# A nanobody against a YCII-related domain

Let's begin with a tryptophan. It sat in a helical patch of our target, a YCII-related domain-containing protein from Actinomycetes, among small and oily side chains and several acidic ones. Our binder was a nanobody. Every structure and outcome here came from a model, and experiments might tell a different story.

The target sequence: MPTYLVTQALTGPQWDPGTPLEEQTDWAAHLDFVTGLAERGVMLLAGPLAGGRLILQVVEAESEDAVRAIVGADPWNDSHLRTTSVQEWILRVDHRRTSSA

The starting nanobody: QVQLVESGGGSVQAGGSLRLSCAASGYTYSIYAIAWFRQAPGKGDERVAVIFPKPGTINYADSVKGRFTISQDNAKNTVYLQMNSLKPEDTALYYCASLVKRNGIYRYENWGQGTQVTVSS

Folding the sequences together gives this model.
């Protein structure tokens, strides 16, 4: 299963840059979406980049089109975030997964 | 430490109803959500319902919408799953977990032992 690196900008008509991430509208629905994907092993890592208005996600899917369909189902899509890139990541080292196994 | 204990499982005919309970004890202020999961034989885990006490957000899996209802009783630290119009495909081990934040990371923890639900045709 290919691994993709997804970059998303925190932006949109409902995004309030003066409000902490966890206090934004529909935060609970967004959190449920992301943690649901994590429980299924689809989303391996997710979180905001330090100092910026970007979110980085690591997603396993069959194709770029599949990744875009997955992240497009986020309740925050277009209202609070927008995907700016989807790139296949060719992993060579994965200490976190090999340590868990 | 949060402890979650499920109860209310059993055997029922198709079309019947059951109510499951997920009782939380211990140190509960860091819980963001309580969710019900199920594991059927030969299938992966499925999250069937979740409740976020603040602001009261509730979500269901498509497979159970309109038939299952999640609710909470804050005075008893208990979350319920009312299961109506049960079908044989609802047969599974049902268990709950709490969504917590540790070191900035959100994940489900405190998995209960589960309660068996068996629906016969």
């Amino acid at each position: 299963m290919p691994t993709y690196l997804v970059t998303q900008a925190l932006t949109g008509p409902q995004w309030d840059p003066g409000t902490p991430l966890e206090e934004q509208t529909d935060w609970a629905a967004h959190l449920d979406f992301v943690t649901g994907l994590a429980e299924r092993g689809v989303m391996l890592l997710a979180g905001p980049l330090a100092g910026g208005r970007l979110i980085l996600q690591v997603v396993e899917a069959e194709s770029e089109d599949a990744v875009r369909a997955i992240v497009g189902a986020d309740p925050w899509n277009d209202s609070h975030l927008r995907t700016t890139s989807v790139q296949e990541w060719i992993l060579r080292v994965d200490h976190r997964r090999t340590s868990s196994a | 430490q949060v402890q979650l204990v499920e109860s209310g499982g059993g055997s029922v005919q198709a079309g019947g109803s059951l109510r499951l309970s997920c009782a939380a004890s211990g140190y509960t202020y860091s819980i963001y959500a309580i969710a019900w999961f199920r594991q059927a034989p030969g299938k992966g885990d499925e999250r069937v319902a979740v409740i976020f006490p603040k602001p009261g957000t509730i979500n269901y899996a498509d497979s159970v919408k309109g038939r299952f209802t999640i609710s909470q009783d804050n005075a008893k630290n208990t979350v319920y799953l009312q299961m109506n119009s049960l079908k044989p495909e609802d047969t599974a081990l049902y268990y709950c977990a709490s969504l917590v934040k540790r070191n900035g990371i959100y994940r489900y923890e405190n998995w209960g032992q589960g309660t068996q639900v068996t629906v016969s045709s």

I'll number each chain sequentially, without an antibody scheme. Mutations were always in the binder, and each round was compared with the parent sequence, the best design up to then.

At the start, the binder's CDR3 loop reached the target's Glu22, Trp27, Leu31, Thr35 and Glu39, while CDR2 covered Ala28, Leu31 and Asp32. The framework helped too: Arg47 formed a salt bridge with target Asp32, and Phe37 and Trp111 rested against target Glu39.

## 1. Positions 59 and 106

We began with aspartate in place of Asn59 and glutamine in place of Tyr106. Asn59 had hydrogen-bonded to target Asp32; Tyr106 had hydrogen-bonded to target Glu22 and lain against it, Trp27 and Leu31.

The pair seemed to hurt predicted binding badly, and no reliable pose emerged. Plausibly, aspartate repelled the target's acid while glutamine gave up a broad aromatic surface.

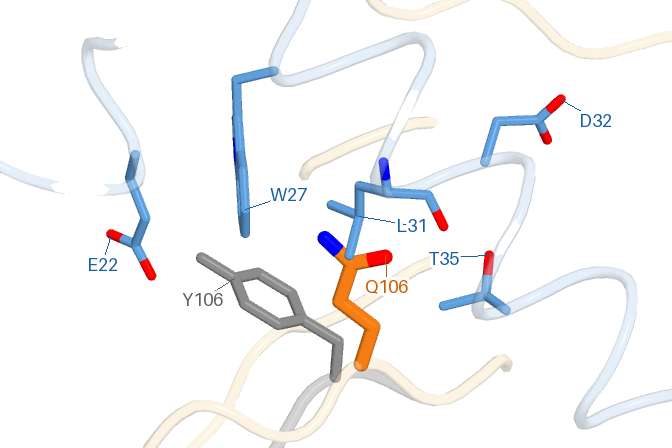
Glutamine in place of Tyr106, overlaid on the parent's pose near target Glu22, Trp27 and Leu31, with the old side chain gray, the new orange and the target blue. Here and below, any dashes link polar atoms that lie close in one sampled model; the text counts only contacts that most of the models share.

## 2. Positions 106 and 108

Next came phenylalanine in place of Tyr106 and proline in place of Tyr108. These CDR3 tyrosines had touched opposite ends of the site, the first around target Glu22, the second at Glu39.

If tested, this variant would be expected to finish far behind the parent sequence. Its placement was uncertain. Phenylalanine lacked the hydrogen-bonding hydroxyl, and proline may have distorted the loop.

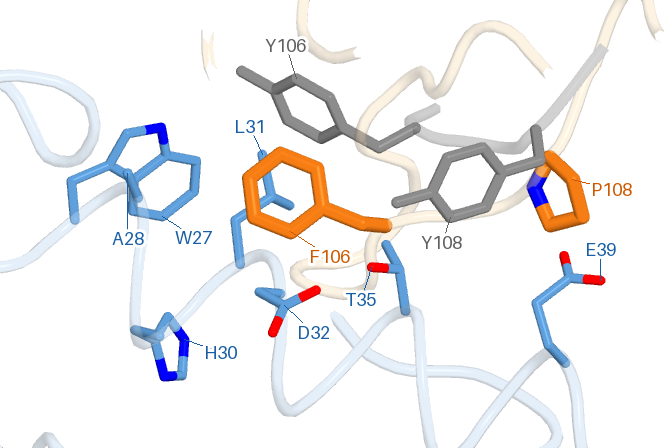
Phenylalanine in place of Tyr106 and proline in place of Tyr108, overlaid on the parent's pose near target Trp27, Leu31 and Glu39.

## 3. Positions 55 and 57

In CDR2 we had threonine in place of Pro55 and valine in place of Thr57. Pro55 had grazed target Ala28, and Thr57 had rested on it.

The modelled association improved, and this became the parent sequence. The contacts stayed much the same, so they offered little explanation. Valine, swapping a hydroxyl for a methyl, may have suited the nonpolar alanine, or losing proline may have relaxed the loop.

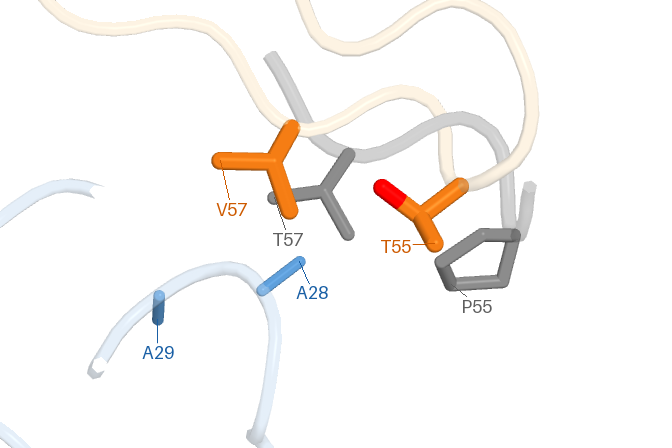
Valine in place of Thr57 and threonine in place of Pro55, beside target Ala28 and Ala29.

## 4. Positions 59 and 101

This round put glycine in place of Asn59, a partner of target Asp32, and leucine in place of Lys101, which had formed a salt bridge with target Glu22.

On this prediction, binding would be weaker. Glycine hardly reached Asp32, leucine found no lasting partner, and the binder's Tyr106 let go of Glu22. Phe52 gained contact with target Leu31, but that apparently could not repay the lost polar bonds.

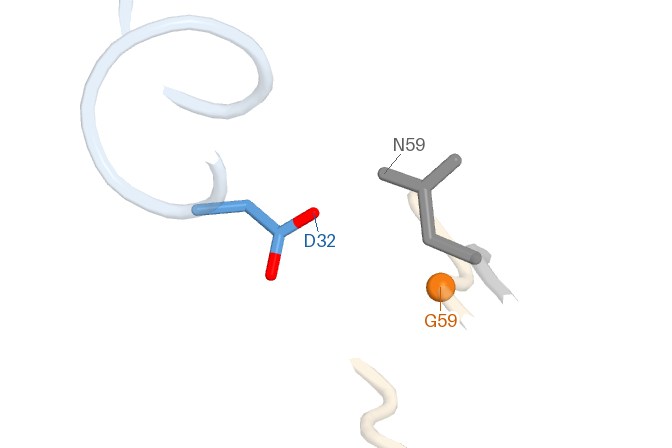
Glycine in place of Asn59, beside target Asp32.

## 5. Positions 99 and 106

Here we had lysine in place of Leu99, which had nestled against target Leu31 and Thr35, and threonine in place of Tyr106, which had spanned Glu22, Trp27 and Leu31.

Predicted binding was severely impaired, with no trustworthy pose. I suspect a charge sat poorly against the target's leucine, and threonine was too short to stand in for a ring.

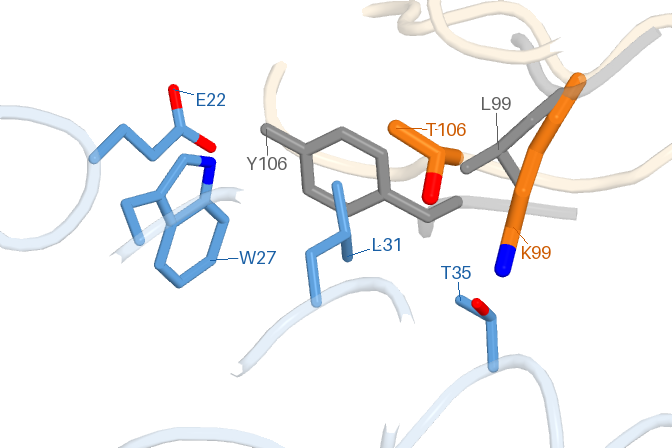
Threonine in place of Tyr106 and lysine in place of Leu99, overlaid on the parent's pose near target Glu22, Trp27, Leu31 and Thr35.

## 6. Positions 57 and 99

Then came threonine in place of Val57, restoring the original neighbor of target Ala28, and isoleucine in place of Leu99, over target Leu31 and Thr35.

My verdict on the prediction was brief: much worse. The model could not settle the complex. Since threonine had been compatible with the starting pose, isoleucine's branching near the backbone was a suspect, though never examined alone.

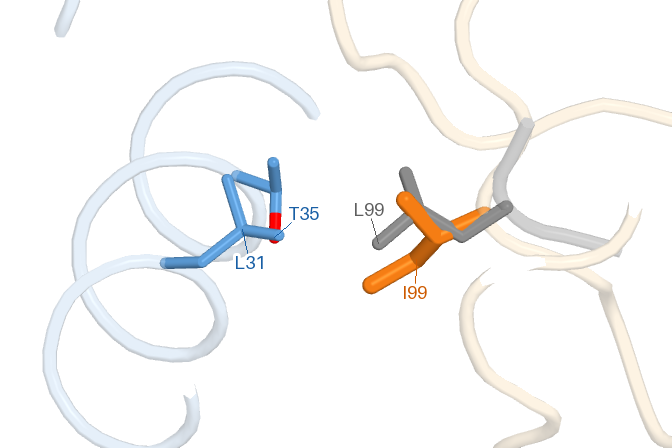
Isoleucine in place of Leu99, near target Leu31 and Thr35.

## 7. Positions 57 and 108

The mutations were isoleucine in place of Val57, at target Ala28, and arginine in place of Tyr108, at target Glu39.

These appeared to hurt modelled binding greatly. Arginine kept touching Glu39, formed a salt bridge with Asp32 and hydrogen-bonded to Thr35, while the binder's Tyr32 reached target Trp27 and Leu31. But isoleucine left Ala28, the binder's Phe52 contact and Asn59 hydrogen bond with Asp32 vanished, and Tyr106 stopped leaning on Glu22. The new bonds may have come at the expense of the existing fit.

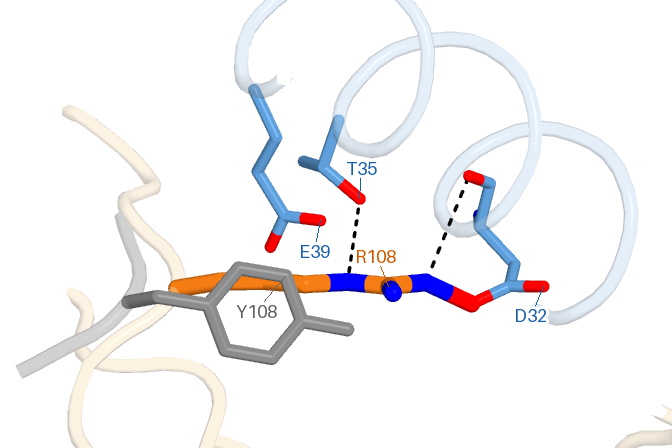
Arginine in place of Tyr108, with target Asp32, Thr35 and Glu39.

## 8. Positions 106 and 108

Phenylalanine in place of Tyr106 and proline in place of Tyr108 returned, now in the newer parent sequence, where the tyrosines still reached target Glu22 and Glu39 respectively.

In a test, we would expect this to trail far behind. Again no dependable pose appeared, so the CDR2 mutations had evidently not made this pair tolerable.

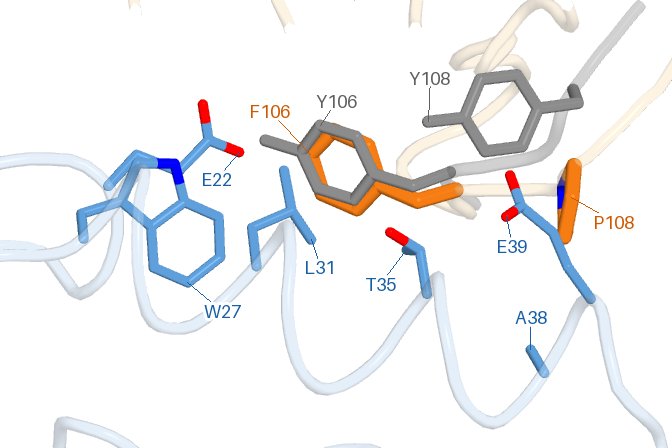
Phenylalanine in place of Tyr106 and proline in place of Tyr108, near target Glu22, Trp27, Leu31 and Glu39.

## 9. Positions 50 and 52

Back in CDR2, we had tyrosine in place of Val50, which had brushed target Asp32, and histidine in place of Phe52, which had covered Ala28 and Asp32.

The computed association deteriorated sharply, leaving the pose unresolved. Tyrosine may have crowded the interface, and histidine offered a smaller, more polar ring.

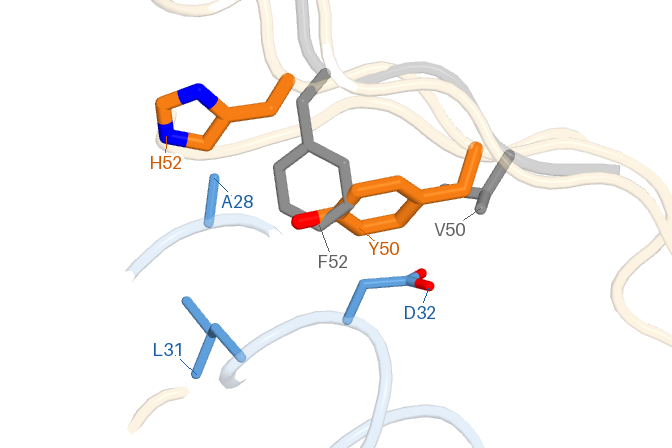
Histidine in place of Phe52 and tyrosine in place of Val50, near target Ala28, Leu31 and Asp32.

## 10. Positions 59 and 106

We met aspartate in place of Asn59 and glutamine in place of Tyr106 again, replacing the hydrogen-bond partners of target Asp32 and Glu22 in the current parent sequence.

The prediction made binding far weaker, without a credible pose. Charge repulsion and the missing ring remained my likeliest explanations.

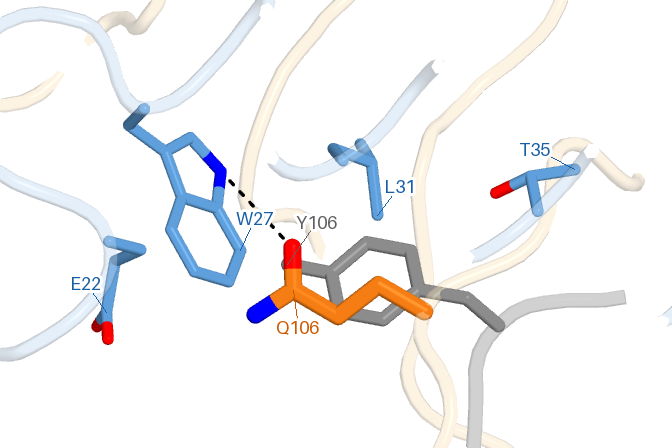
Glutamine in place of Tyr106, near target Glu22, Trp27 and Leu31.

## 11. Positions 34 and 58

Now we had methionine in place of Ile34, in CDR1, and threonine in place of Ile58, in CDR2. Neither isoleucine had consistently touched the target.

Predicted binding was improved, and both mutations joined the parent sequence. The new residues made no steady contact either. Elsewhere, the binder's Tyr32 hydrogen-bonded to target Trp27 and met Leu31, and Val50 settled against Asp32, while Phe52 left Asp32 and Tyr106 kept only its hydrogen bond at Glu22. The effect was probably indirect, through loop positioning; the Tyr32 contacts alone had not sufficed in round 7.

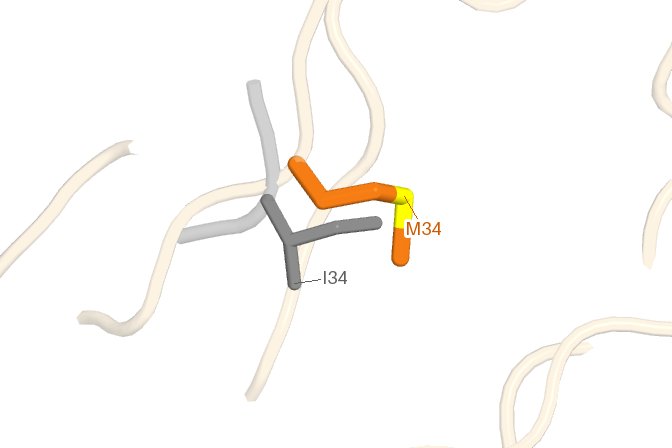
Methionine in place of Ile34, with no target residue near enough to draw.

## 12. Positions 50 and 101

This round brought asparagine in place of Val50, now against target Asp32, and tyrosine in place of Lys101, the salt-bridge partner of target Glu22.

Summed up, the forecast was much worse. Asparagine hydrogen-bonded to Asp32, but the binder's Asn59 lost its own bond and merely touched that residue. Tyrosine made no stable contact, and Tyr106 lost its bond to Glu22. As in round 4, that hinted that the lysine helped organize this corner.

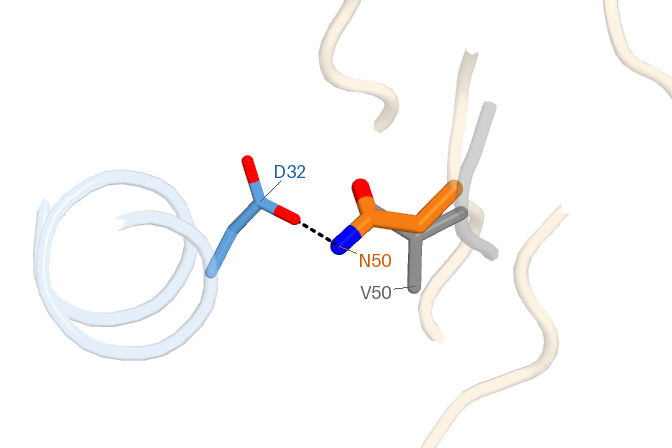
Asparagine in place of Val50, beside target Asp32.

## 13. Positions 32 and 52

Next were valine in place of Tyr32, which had engaged target Trp27 and Leu31, and methionine in place of Phe52, which had covered Ala28 and Leu31.

The mutations looked very harmful to predicted binding. Methionine kept both contacts, but valine lost Trp27 and scarcely reached Leu31, and framework Phe37 came off target Glu39. Two flat rings had probably filled this space better.

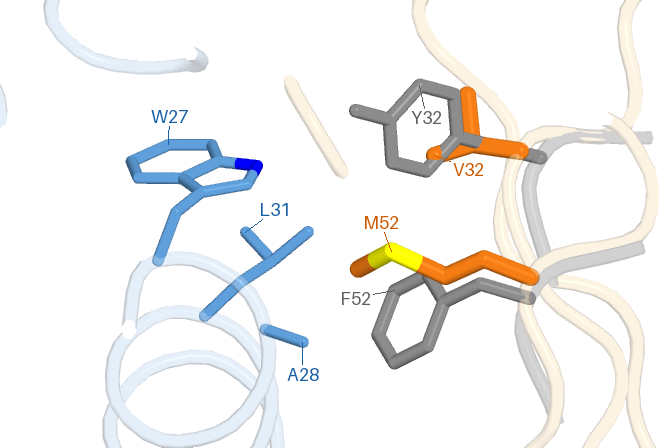
Methionine in place of Phe52 and valine in place of Tyr32, with target Trp27, Ala28 and Leu31.

## 14. Positions 52 and 101

We then had lysine in place of Phe52, over target Ala28 and Leu31, and tyrosine in place of Lys101, opposite target Glu22.

At the bench, this would be expected to fall well short of the parent sequence. No convincing pose was found. Presumably it put charge on a nonpolar patch while removing charge where an acid had welcomed it.

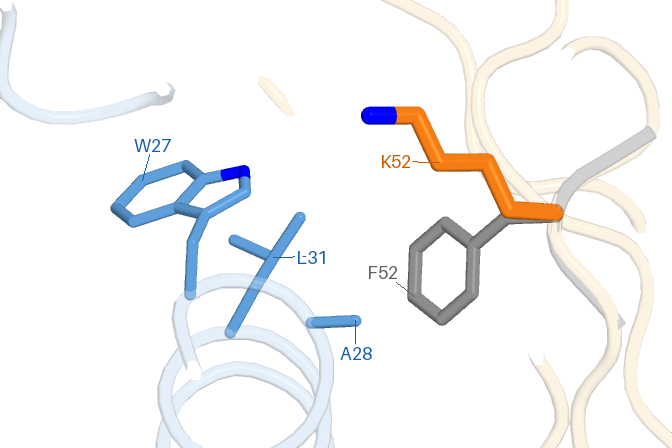
Lysine in place of Phe52, overlaid on the parent's pose near target Trp27, Ala28 and Leu31.

## 15. Positions 59 and 106

Here came tyrosine in place of Asn59 and leucine in place of Tyr106, the residues that had hydrogen-bonded to target Asp32 and Glu22.

The modelled association declined steeply, and the binder's position was unclear. Leucine could offer Trp27 and Leu31 an oily surface but Glu22 no bond, and tyrosine may have been too bulky at 59.

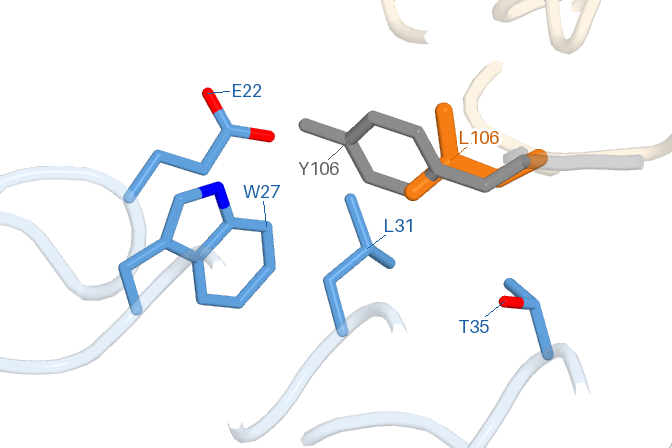
Leucine in place of Tyr106, near target Glu22, Trp27 and Leu31.

## 16. Positions 99 and 108

The mutations were asparagine in place of Leu99, against target Leu31 and Thr35, and phenylalanine in place of Tyr108, against target Glu39.

By this calculation, binding would be much weaker, and the pose was unreliable. Losing leucine's nonpolar fit seemed the larger chemical change, though the missing hydroxyl could also have mattered.

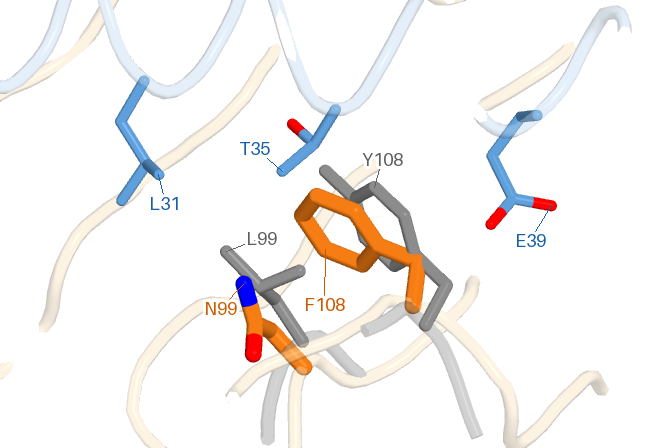
Asparagine in place of Leu99 and phenylalanine in place of Tyr108, overlaid on the parent's pose near target Leu31, Thr35 and Glu39.

## 17. Positions 32 and 55

This round put glutamate in place of Tyr32, at target Trp27 and Leu31, and proline in place of Thr55, which by then had no regular target contact.

Computed binding was impaired. Neither new residue held onto the target, and although the binder's Phe52 regained Asp32, Tyr106 lost its bond to Glu22. An acid probably made a poor cover for Leu31, though the restored proline may have contributed.

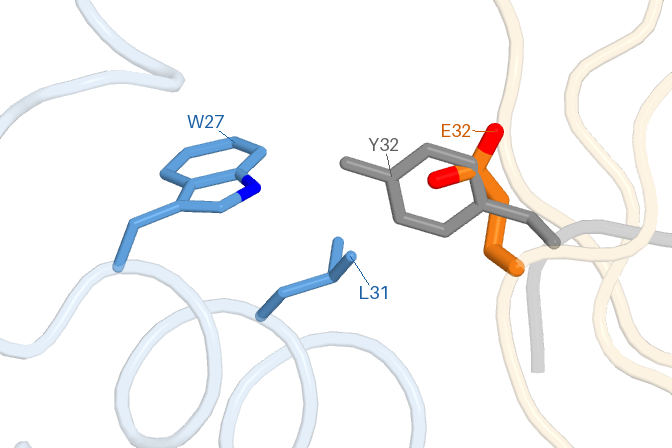
Glutamate in place of Tyr32, near target Trp27 and Leu31.

## 18. Positions 106 and 108

Then came phenylalanine in place of Tyr106, at target Glu22, Trp27 and Leu31, and threonine in place of Tyr108, at target Glu39.

In short, the prediction was far worse. Phenylalanine kept Trp27 and Leu31 but lost Glu22. Threonine touched and hydrogen-bonded to Glu39, and framework Arg47 gained bonds to Thr35 and Glu39, while Trp111 lost Glu39. The added bonds apparently did not replace what the tyrosines had supplied.

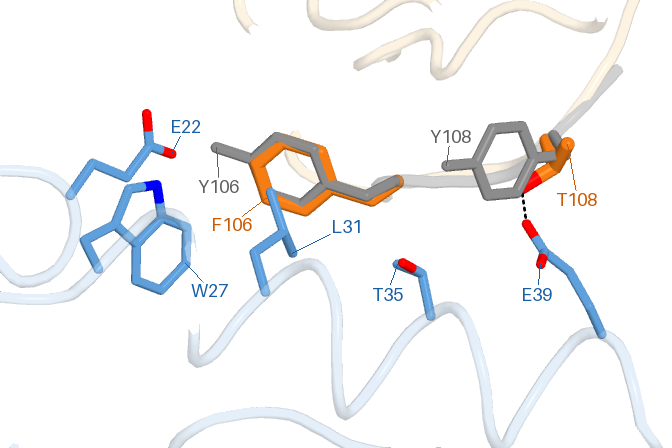
Phenylalanine in place of Tyr106 and threonine in place of Tyr108, with target Glu22, Trp27, Leu31 and Glu39.

## 19. Positions 32 and 106

We had phenylalanine in place of Tyr32 and serine in place of Tyr106. Both tyrosines had touched target Leu31 and Trp27, hydrogen-bonding to Trp27 and Glu22 respectively.

The pair seemed to damage predicted binding heavily, and no firm pose resulted. One position kept only a ring and the other only a hydroxyl, where perhaps both features were needed.

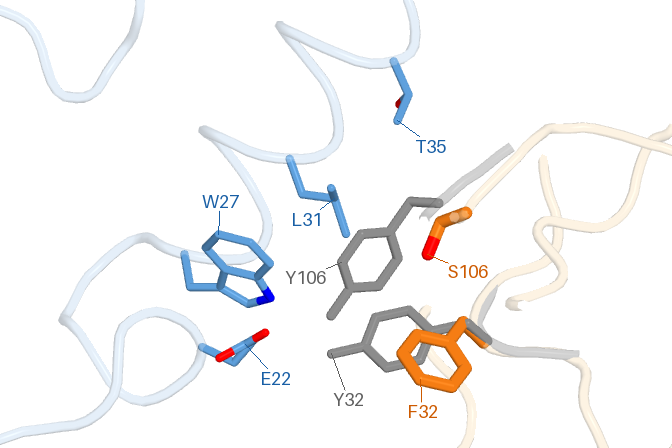
Serine in place of Tyr106 and phenylalanine in place of Tyr32, overlaid on the parent's pose near target Glu22, Trp27 and Leu31.

## What this target wanted

The best design came from round 11 and carried Met34, Thr55, Val57 and Thr58. It was predicted to bind far better than the start, with a confidently modelled interface.

Its sequence: QVQLVESGGGSVQAGGSLRLSCAASGYTYSIYAMAWFRQAPGKGDERVAVIFPKTGVTNYADSVKGRFTISQDNAKNTVYLQMNSLKPEDTALYYCASLVKRNGIYRYENWGQGTQVTVSS

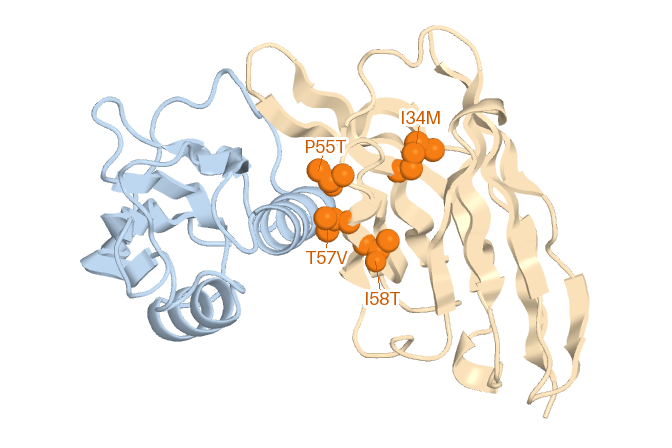
The final complex, target pale blue and binder pale orange, with side chains that differed from the start as orange spheres.

Mutations always came in pairs, so take my single-position advice as inference. Over the target's Trp27, Ala28 and Leu31, the predictions favored rings and closely fitting nonpolar side chains: the binder's Tyr32, Phe52, Val57, Leu99 and Tyr106. Every variant that replaced Tyr106 fared far worse.

Around that patch, they favored keeping the partners of the target's acids. Glu22 took Lys101 and the Tyr106 hydroxyl; Asp32 took Arg47, Asn59 and the compact Val50; Glu39 lay against Phe37, Tyr108 and Trp111.

They disfavored charge on the nonpolar patch, an acid facing Asp32, shrinking the aromatic residues, and new polar bonds that displaced established contacts. The predicted gains came from modest mutations at the edge of the interface or behind it, with the central side chains left in place.